# Antibody Recognition of a DoxX Family Membrane Protein: A Case Study

The target is a DoxX family membrane protein from *Corynebacterium*.

Target sequence: MSMQIPESVRLAAVLVPLAGVGALHFPPKTARVVDRLIPEFLPGPKRAWTVGSGVIEVGTAAALLMPRTRSAAATVAAVLLTALWVGNIKMAWDWRGKSPSKRAIAYGRLPLQIPLIAAARSLR

Starting antibody, heavy and light variable domains, each numbered sequentially: VH: EVQLQESGPSLVKPSQTLSLTCSVTGDSIDSNNWSWIRKFPGNKLEYMGYIDFEGYTYYHPSLKSRISITRDTSKNQYYLQLNSVTTEDTATYYCARDDADYWGQGTSVTVSS VL: DIVLTQSPATLSVTPGDSVSLSCRASQSVLGFFHWYQQKSHESPRLLIKYGSILDSGIPSRFSGSGSGTDFTLSINSVETEDFGMYFCQQNFDDPLTFGGGTKLEIK

All structures and binding effects described here are computed by prediction models; none has been measured in a laboratory.

## Light D94->S

Replacing D94 in CDR-L3 with serine is computed to be unfavorable. In the baseline, the starting antibody, this aspartate forms a salt bridge with the target's R32. Serine is shorter and uncharged, so it cannot replace that ion pair, which probably explains the loss. The model does not place S94 reliably, so its new surroundings remain unknown.

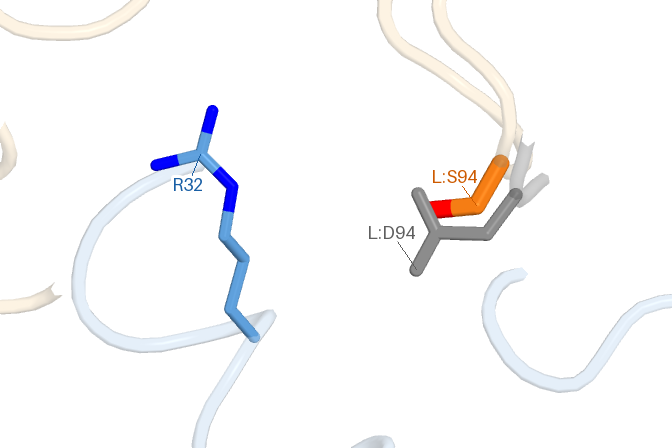
Light D94->S beside target R32, with the old side chain in gray, the new one in orange and the target in blue. Each close-up shows one of several predicted models, with close polar atoms joined by dashes; the text counts only contacts that most of the models share.

## Heavy S31->M + Light D94->F

This pair, in CDR-H1 and CDR-L3, is a poorer predicted binder than the baseline. Heavy S31 starts with a hydrogen bond from its backbone to target K29, while light D94 holds its salt bridge with target R32. Phenylalanine has no charge to offer that arginine, a likely part of the problem. Neither new side chain is placed with confidence, and the share owed to M31 cannot be separated.

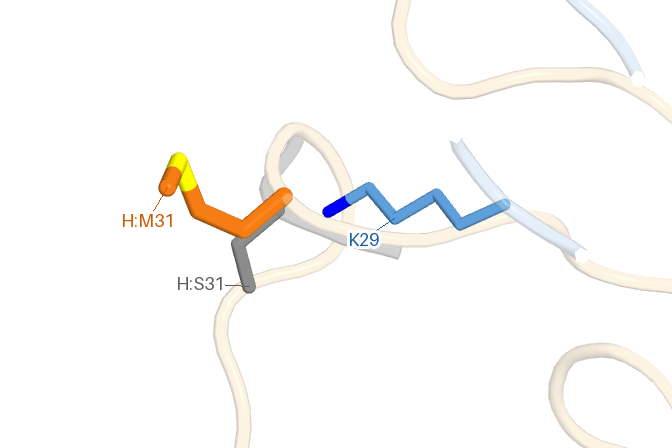
Heavy S31->M near target K29.

## Heavy Y50->W

Tryptophan at position 50 of CDR-H2 is disfavored by the calculation. The baseline tyrosine lies against target R32 and hydrogen-bonds to it. Tryptophan is also aromatic, but it is larger, and the model gives no reliable position for it. The contacts therefore do not show why it fares worse.

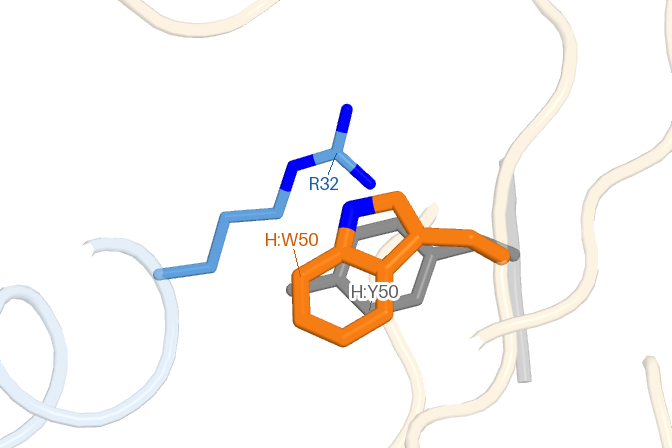
Heavy Y50->W near target R32.

## Heavy E54->L + Heavy G55->E

These neighboring CDR-H2 mutations are together predicted to be beneficial, and both enter the baseline. Before the change, E54 pairs with target R36, rests on target W95 and hydrogen-bonds through its backbone to target K98; G55 has no steady contact. Afterward, L54 lies against V33, M91 and W95 of the target, while E55 forms salt bridges with its K98 and K102. The likely logic is a nonpolar side chain for a nonpolar patch and an acid for two lysines. The gain comes despite the loss of salt bridges from heavy D52 and light D94, and it cannot be divided between the two mutations.

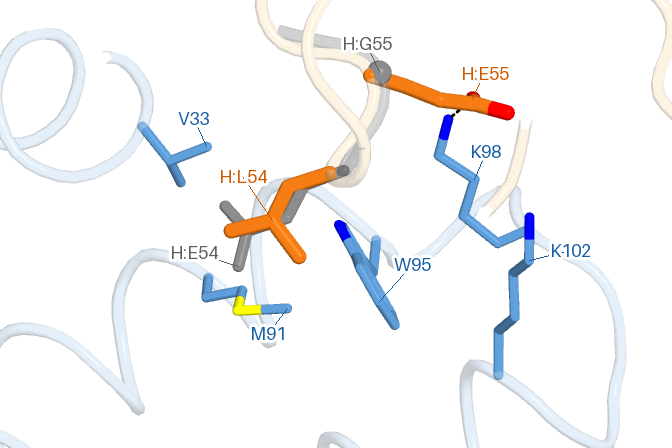
Heavy E54->L + G55->E near target V33, M91, W95, K98 and K102.

## Heavy E55->G + Light F32->Y

Reverting E55 to glycine in CDR-H2 while adding a hydroxyl to F32 in CDR-L1 is predicted to be neutral overall, so the baseline stays. G55 gives up the salt bridges to target K98 and K102. Light Y32 still covers target R47 and V51, and adds contact with P28 and a hydrogen bond to the backbone of F26. Heavy D52 also regains its salt bridge with target R36. These gains may offset the lost charge pairing, but the individual effects are not isolated.

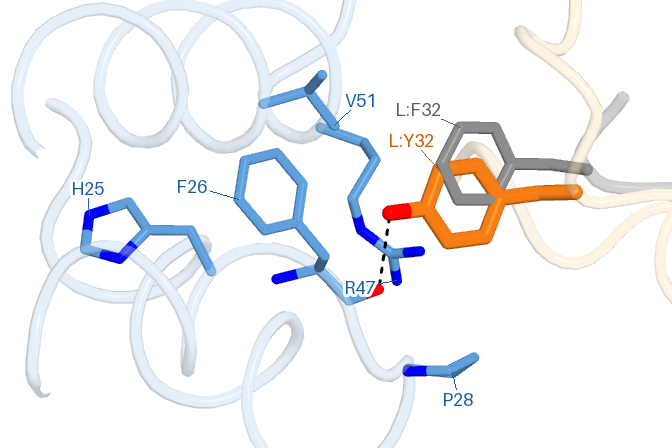
Light F32->Y near target H25, F26, P28, R47 and V51.

## Heavy D52->L

Leucine at position 52 of CDR-H2 is a better predicted binder, and it joins the baseline. The aspartate touches target V33; leucine covers both V33 and R32. Its nonpolar side chain plausibly suits the valine better than a charged one does. Elsewhere, heavy D98 gains a salt bridge with target R32, so an acid still answers that arginine, although several hydrogen bonds from other heavy-chain residues disappear.

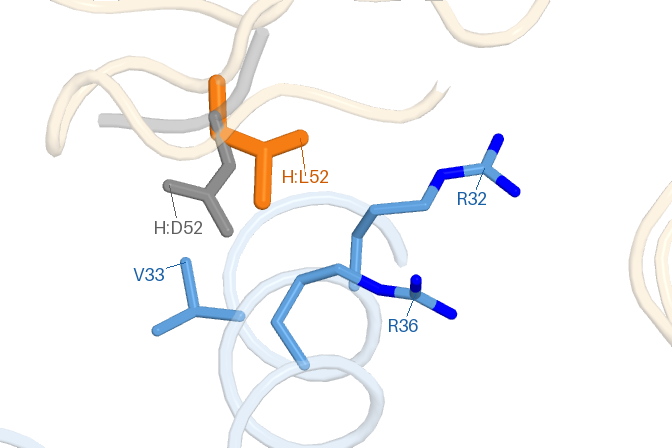
Heavy D52->L near target R32, V33 and R36.

## Heavy Y50->R + Heavy T57->S

This CDR-H2 pair is computed to leave binding essentially unchanged, and neither mutation is kept. Y50 lies on target R32, and R50 still does, now with two positive charges close together. Heavy D99 gains a salt bridge with the same target arginine, which may soften the repulsion. T57 makes only marginal contact with target R36, and S57 does no more.

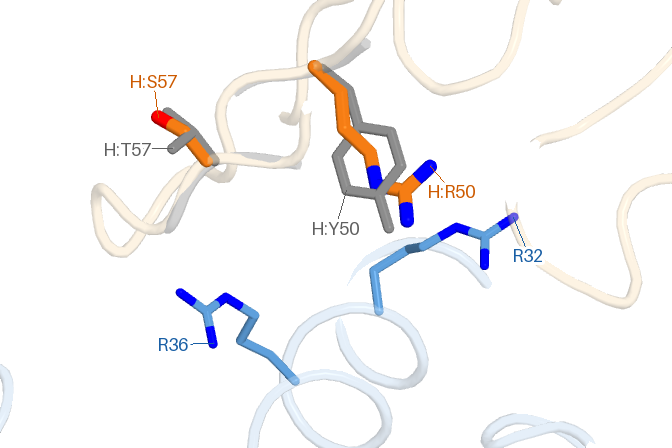
Heavy Y50->R near target R32 and R36.

## Heavy L54->Y + Heavy E55->Y

Two tyrosines side by side in CDR-H2 are predicted to be deleterious. Y54 retains the nonpolar contacts with target V33 and W95, adds M91 and gains a backbone hydrogen bond to W95. Y55 still lies over target K98 and K102 but, being uncharged, loses both salt bridges. That loss is a reasonable suspect, though the pair alone cannot settle it.

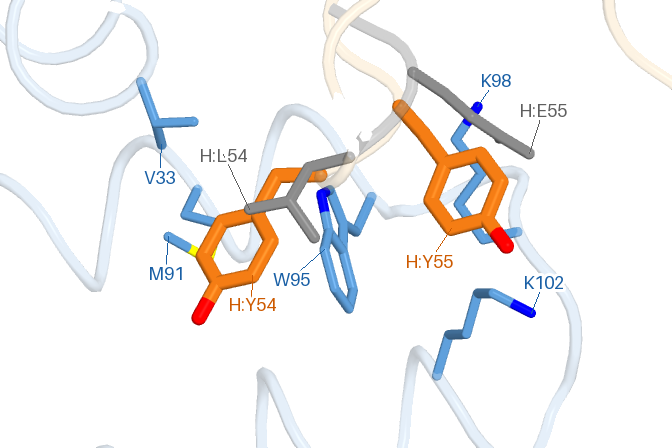
Heavy L54->Y + E55->Y near target V33, M91, W95, K98 and K102.

## Heavy Y58->I + Light F92->L

The combination of isoleucine in CDR-H2 and leucine in CDR-L3 is a poorer predicted binder. Heavy Y58 has little contact with the target, whereas I58 settles against R36. Light F92 covers P45, R47 and A48 of the target; the smaller, non-aromatic L92 keeps the first two and loses A48. This reduced coverage may contribute, as may the loss of light D94's salt bridge with target R36, but the two mutations remain entangled.

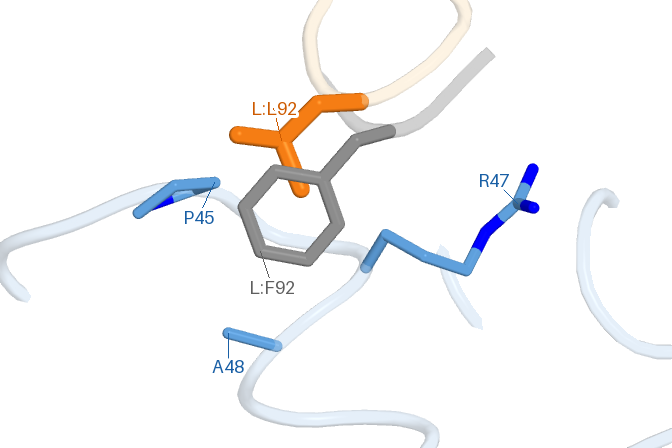
Light F92->L near target P45, R47 and A48.

## Heavy Y56->S + Light L96->F

This pair, in CDR-H2 and CDR-L3, is calculated to be neutral, and the baseline stands. Heavy Y56 lies on target R36 and D94 and hydrogen-bonds to D94; the small S56 reaches nothing steadily. Light F96, in contrast, gains contact with target R32, which L96 hardly meets. Heavy Y50 and Y58 also move onto target R36, perhaps compensating for the missing tyrosine.

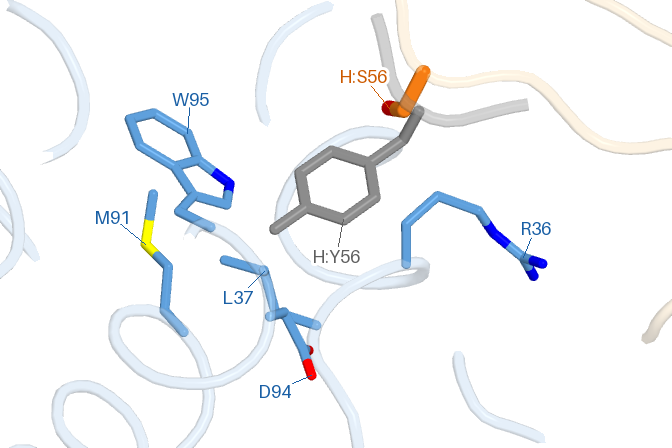
Heavy Y56->S near target R36, L37, M91, D94 and W95.

## Heavy Y50->N + Heavy L54->Y

These two CDR-H2 mutations together are predicted to make little difference, and the baseline is retained. N50 is smaller than tyrosine and nearly loses contact with target R32. Y54 again covers target V33, M91 and W95, with a backbone hydrogen bond to W95. Its broader contact may balance the loss at position 50. The result also suggests that Y54 is tolerable, which adds to the suspicion about Y55 in the double-tyrosine candidate.

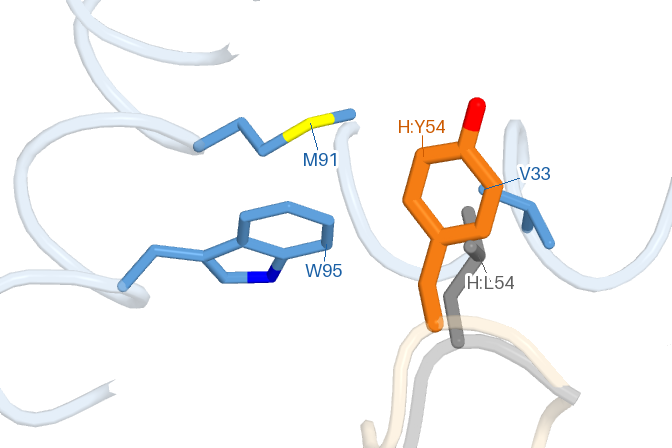
Heavy L54->Y near target V33, M91 and W95.

## Heavy E55->V + Light Y50->H

Valine in CDR-H2 with histidine in CDR-L2 is disfavored by the calculation. E55 bridges to target K98 and K102, while V55 merely rests against K98. An uncharged side chain cannot pair with these lysines, a probable cause of the decline. Light position 50 makes only slight contact with target P28 before and after, but its contribution is not tested separately.

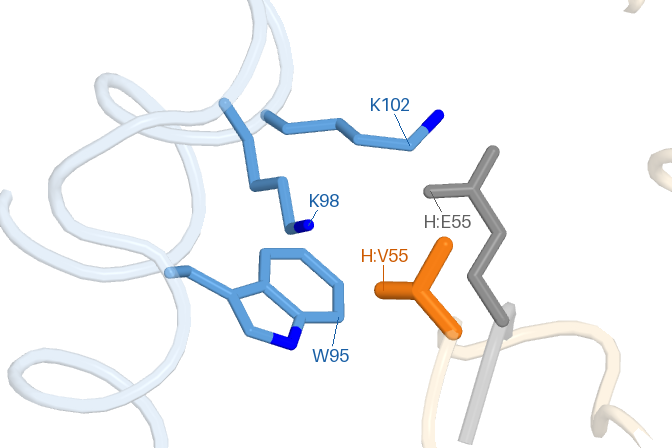
Heavy E55->V near target W95, K98 and K102.

## Heavy L52->F + Light D93->N

Phenylalanine in CDR-H2 with asparagine in CDR-L3 is computed to be strongly unfavorable. F52 keeps L52's contacts with target R32 and V33 and adds R36, yet heavy L54 comes away from V33 and heavy Y56 from R36. The larger ring may crowd its neighbors. Light N93 stays on target P45, as D93 does, so its contacts reveal no clear fault.

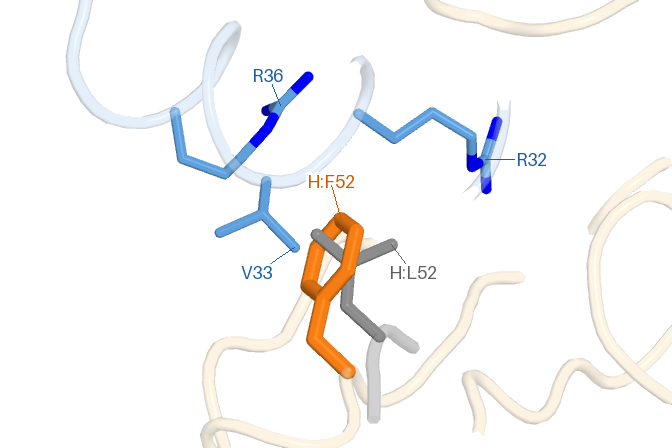
Heavy L52->F near target R32, V33 and R36.

## Heavy D99->S + Light D93->K

This pair, in CDR-H3 and CDR-L3, is a poorer predicted binder. Heavy D99 lies against target P28, whereas S99 only grazes R32. Light D93 sits on target P45, and K93 finds no steady partner. Both mutations remove a negative charge from a binder facing a strongly basic surface, a plausible shared reason, though their separate costs are unknown.

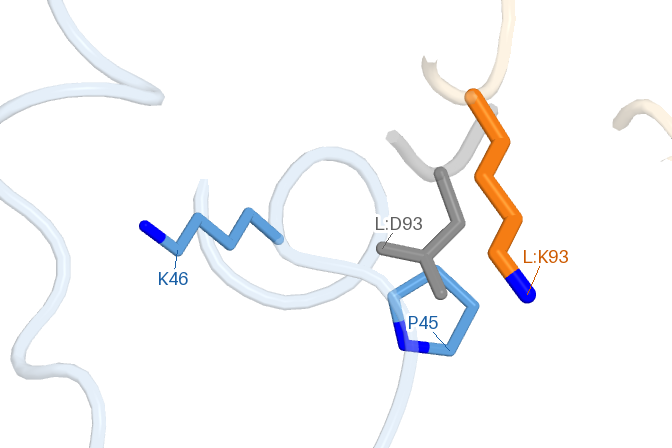
Light D93->K near target P45 and K46.

## Heavy Y50->R + Heavy D99->E

Arginine in CDR-H2 with glutamate in CDR-H3 is predicted to be beneficial, and both mutations enter the baseline. R50 remains on target R32 despite their like charges, and E99 keeps D99's contact with target P28 as well as its negative charge. Light D94 loses its salt bridge with target R36. The contacts barely change, so they do not explain the gain. Because R50 is neutral alongside S57, E99 may matter more, but no candidate isolates it.

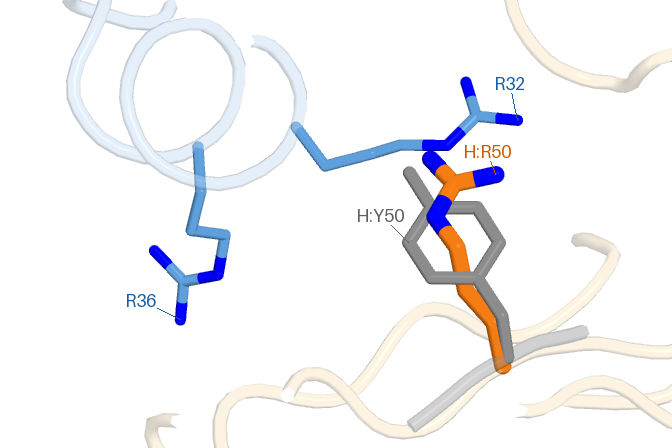
Heavy Y50->R near target R32 and R36.

## The Best Candidate

The best predicted binder carries heavy Y50->R, D52->L, E54->L, G55->E and D99->E, with the light chain unchanged. It is computed to be far better than the starting antibody, with moderate confidence in its modelled interface.

Final sequence: VH: EVQLQESGPSLVKPSQTLSLTCSVTGDSIDSNNWSWIRKFPGNKLEYMGRILFLEYTYYHPSLKSRISITRDTSKNQYYLQLNSVTTEDTATYYCARDEADYWGQGTSVTVSS VL: DIVLTQSPATLSVTPGDSVSLSCRASQSVLGFFHWYQQKSHESPRLLIKYGSILDSGIPSRFSGSGSGTDFTLSINSVETEDFGMYFCQQNFDDPLTFGGGTKLEIK

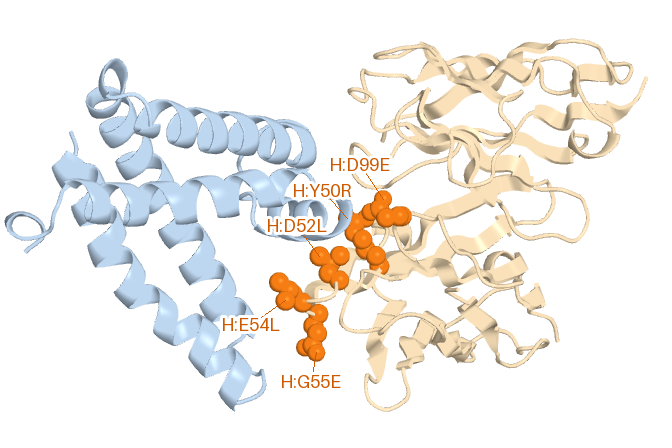
The whole complex, with the target in pale blue, the binder in pale orange and the side chains changed from the start as orange spheres.

## What This Target Wants from a Binder

The predictions favor a heavy-chain CDR-H2 that combines nonpolar and acidic side chains. Position 52 favors leucine over aspartate against target V33; phenylalanine is best avoided, though it was tried only with a light-chain change. Position 54 suits a nonpolar side chain facing V33 and W95, and tyrosine may also serve. Position 55 appears to favor glutamate near K98 and K102. Tyrosine and valine there accompany losses, but glycine is neutral beside light Y32, so the acid is helpful rather than proven essential.

The target's arginines call for acidic partners. Heavy D98 meets R32 in the best candidate, and an acid at heavy 99 looks preferable to serine. Light D94 matters in the starting antibody, but its salt bridges can vanish in improved candidates. Heavy position 50 accepts arginine in company, while tryptophan is unfavorable in the original setting.

On the light chain, the aromatic F92 is worth keeping over P45, R47 and A48, and D93 over P45, although every warning there comes from a paired change. The broad advice is to match greasy side chains to the V33 and W95 patch, place acids near the basic residues, and avoid losing negative charge or adding bulk without support.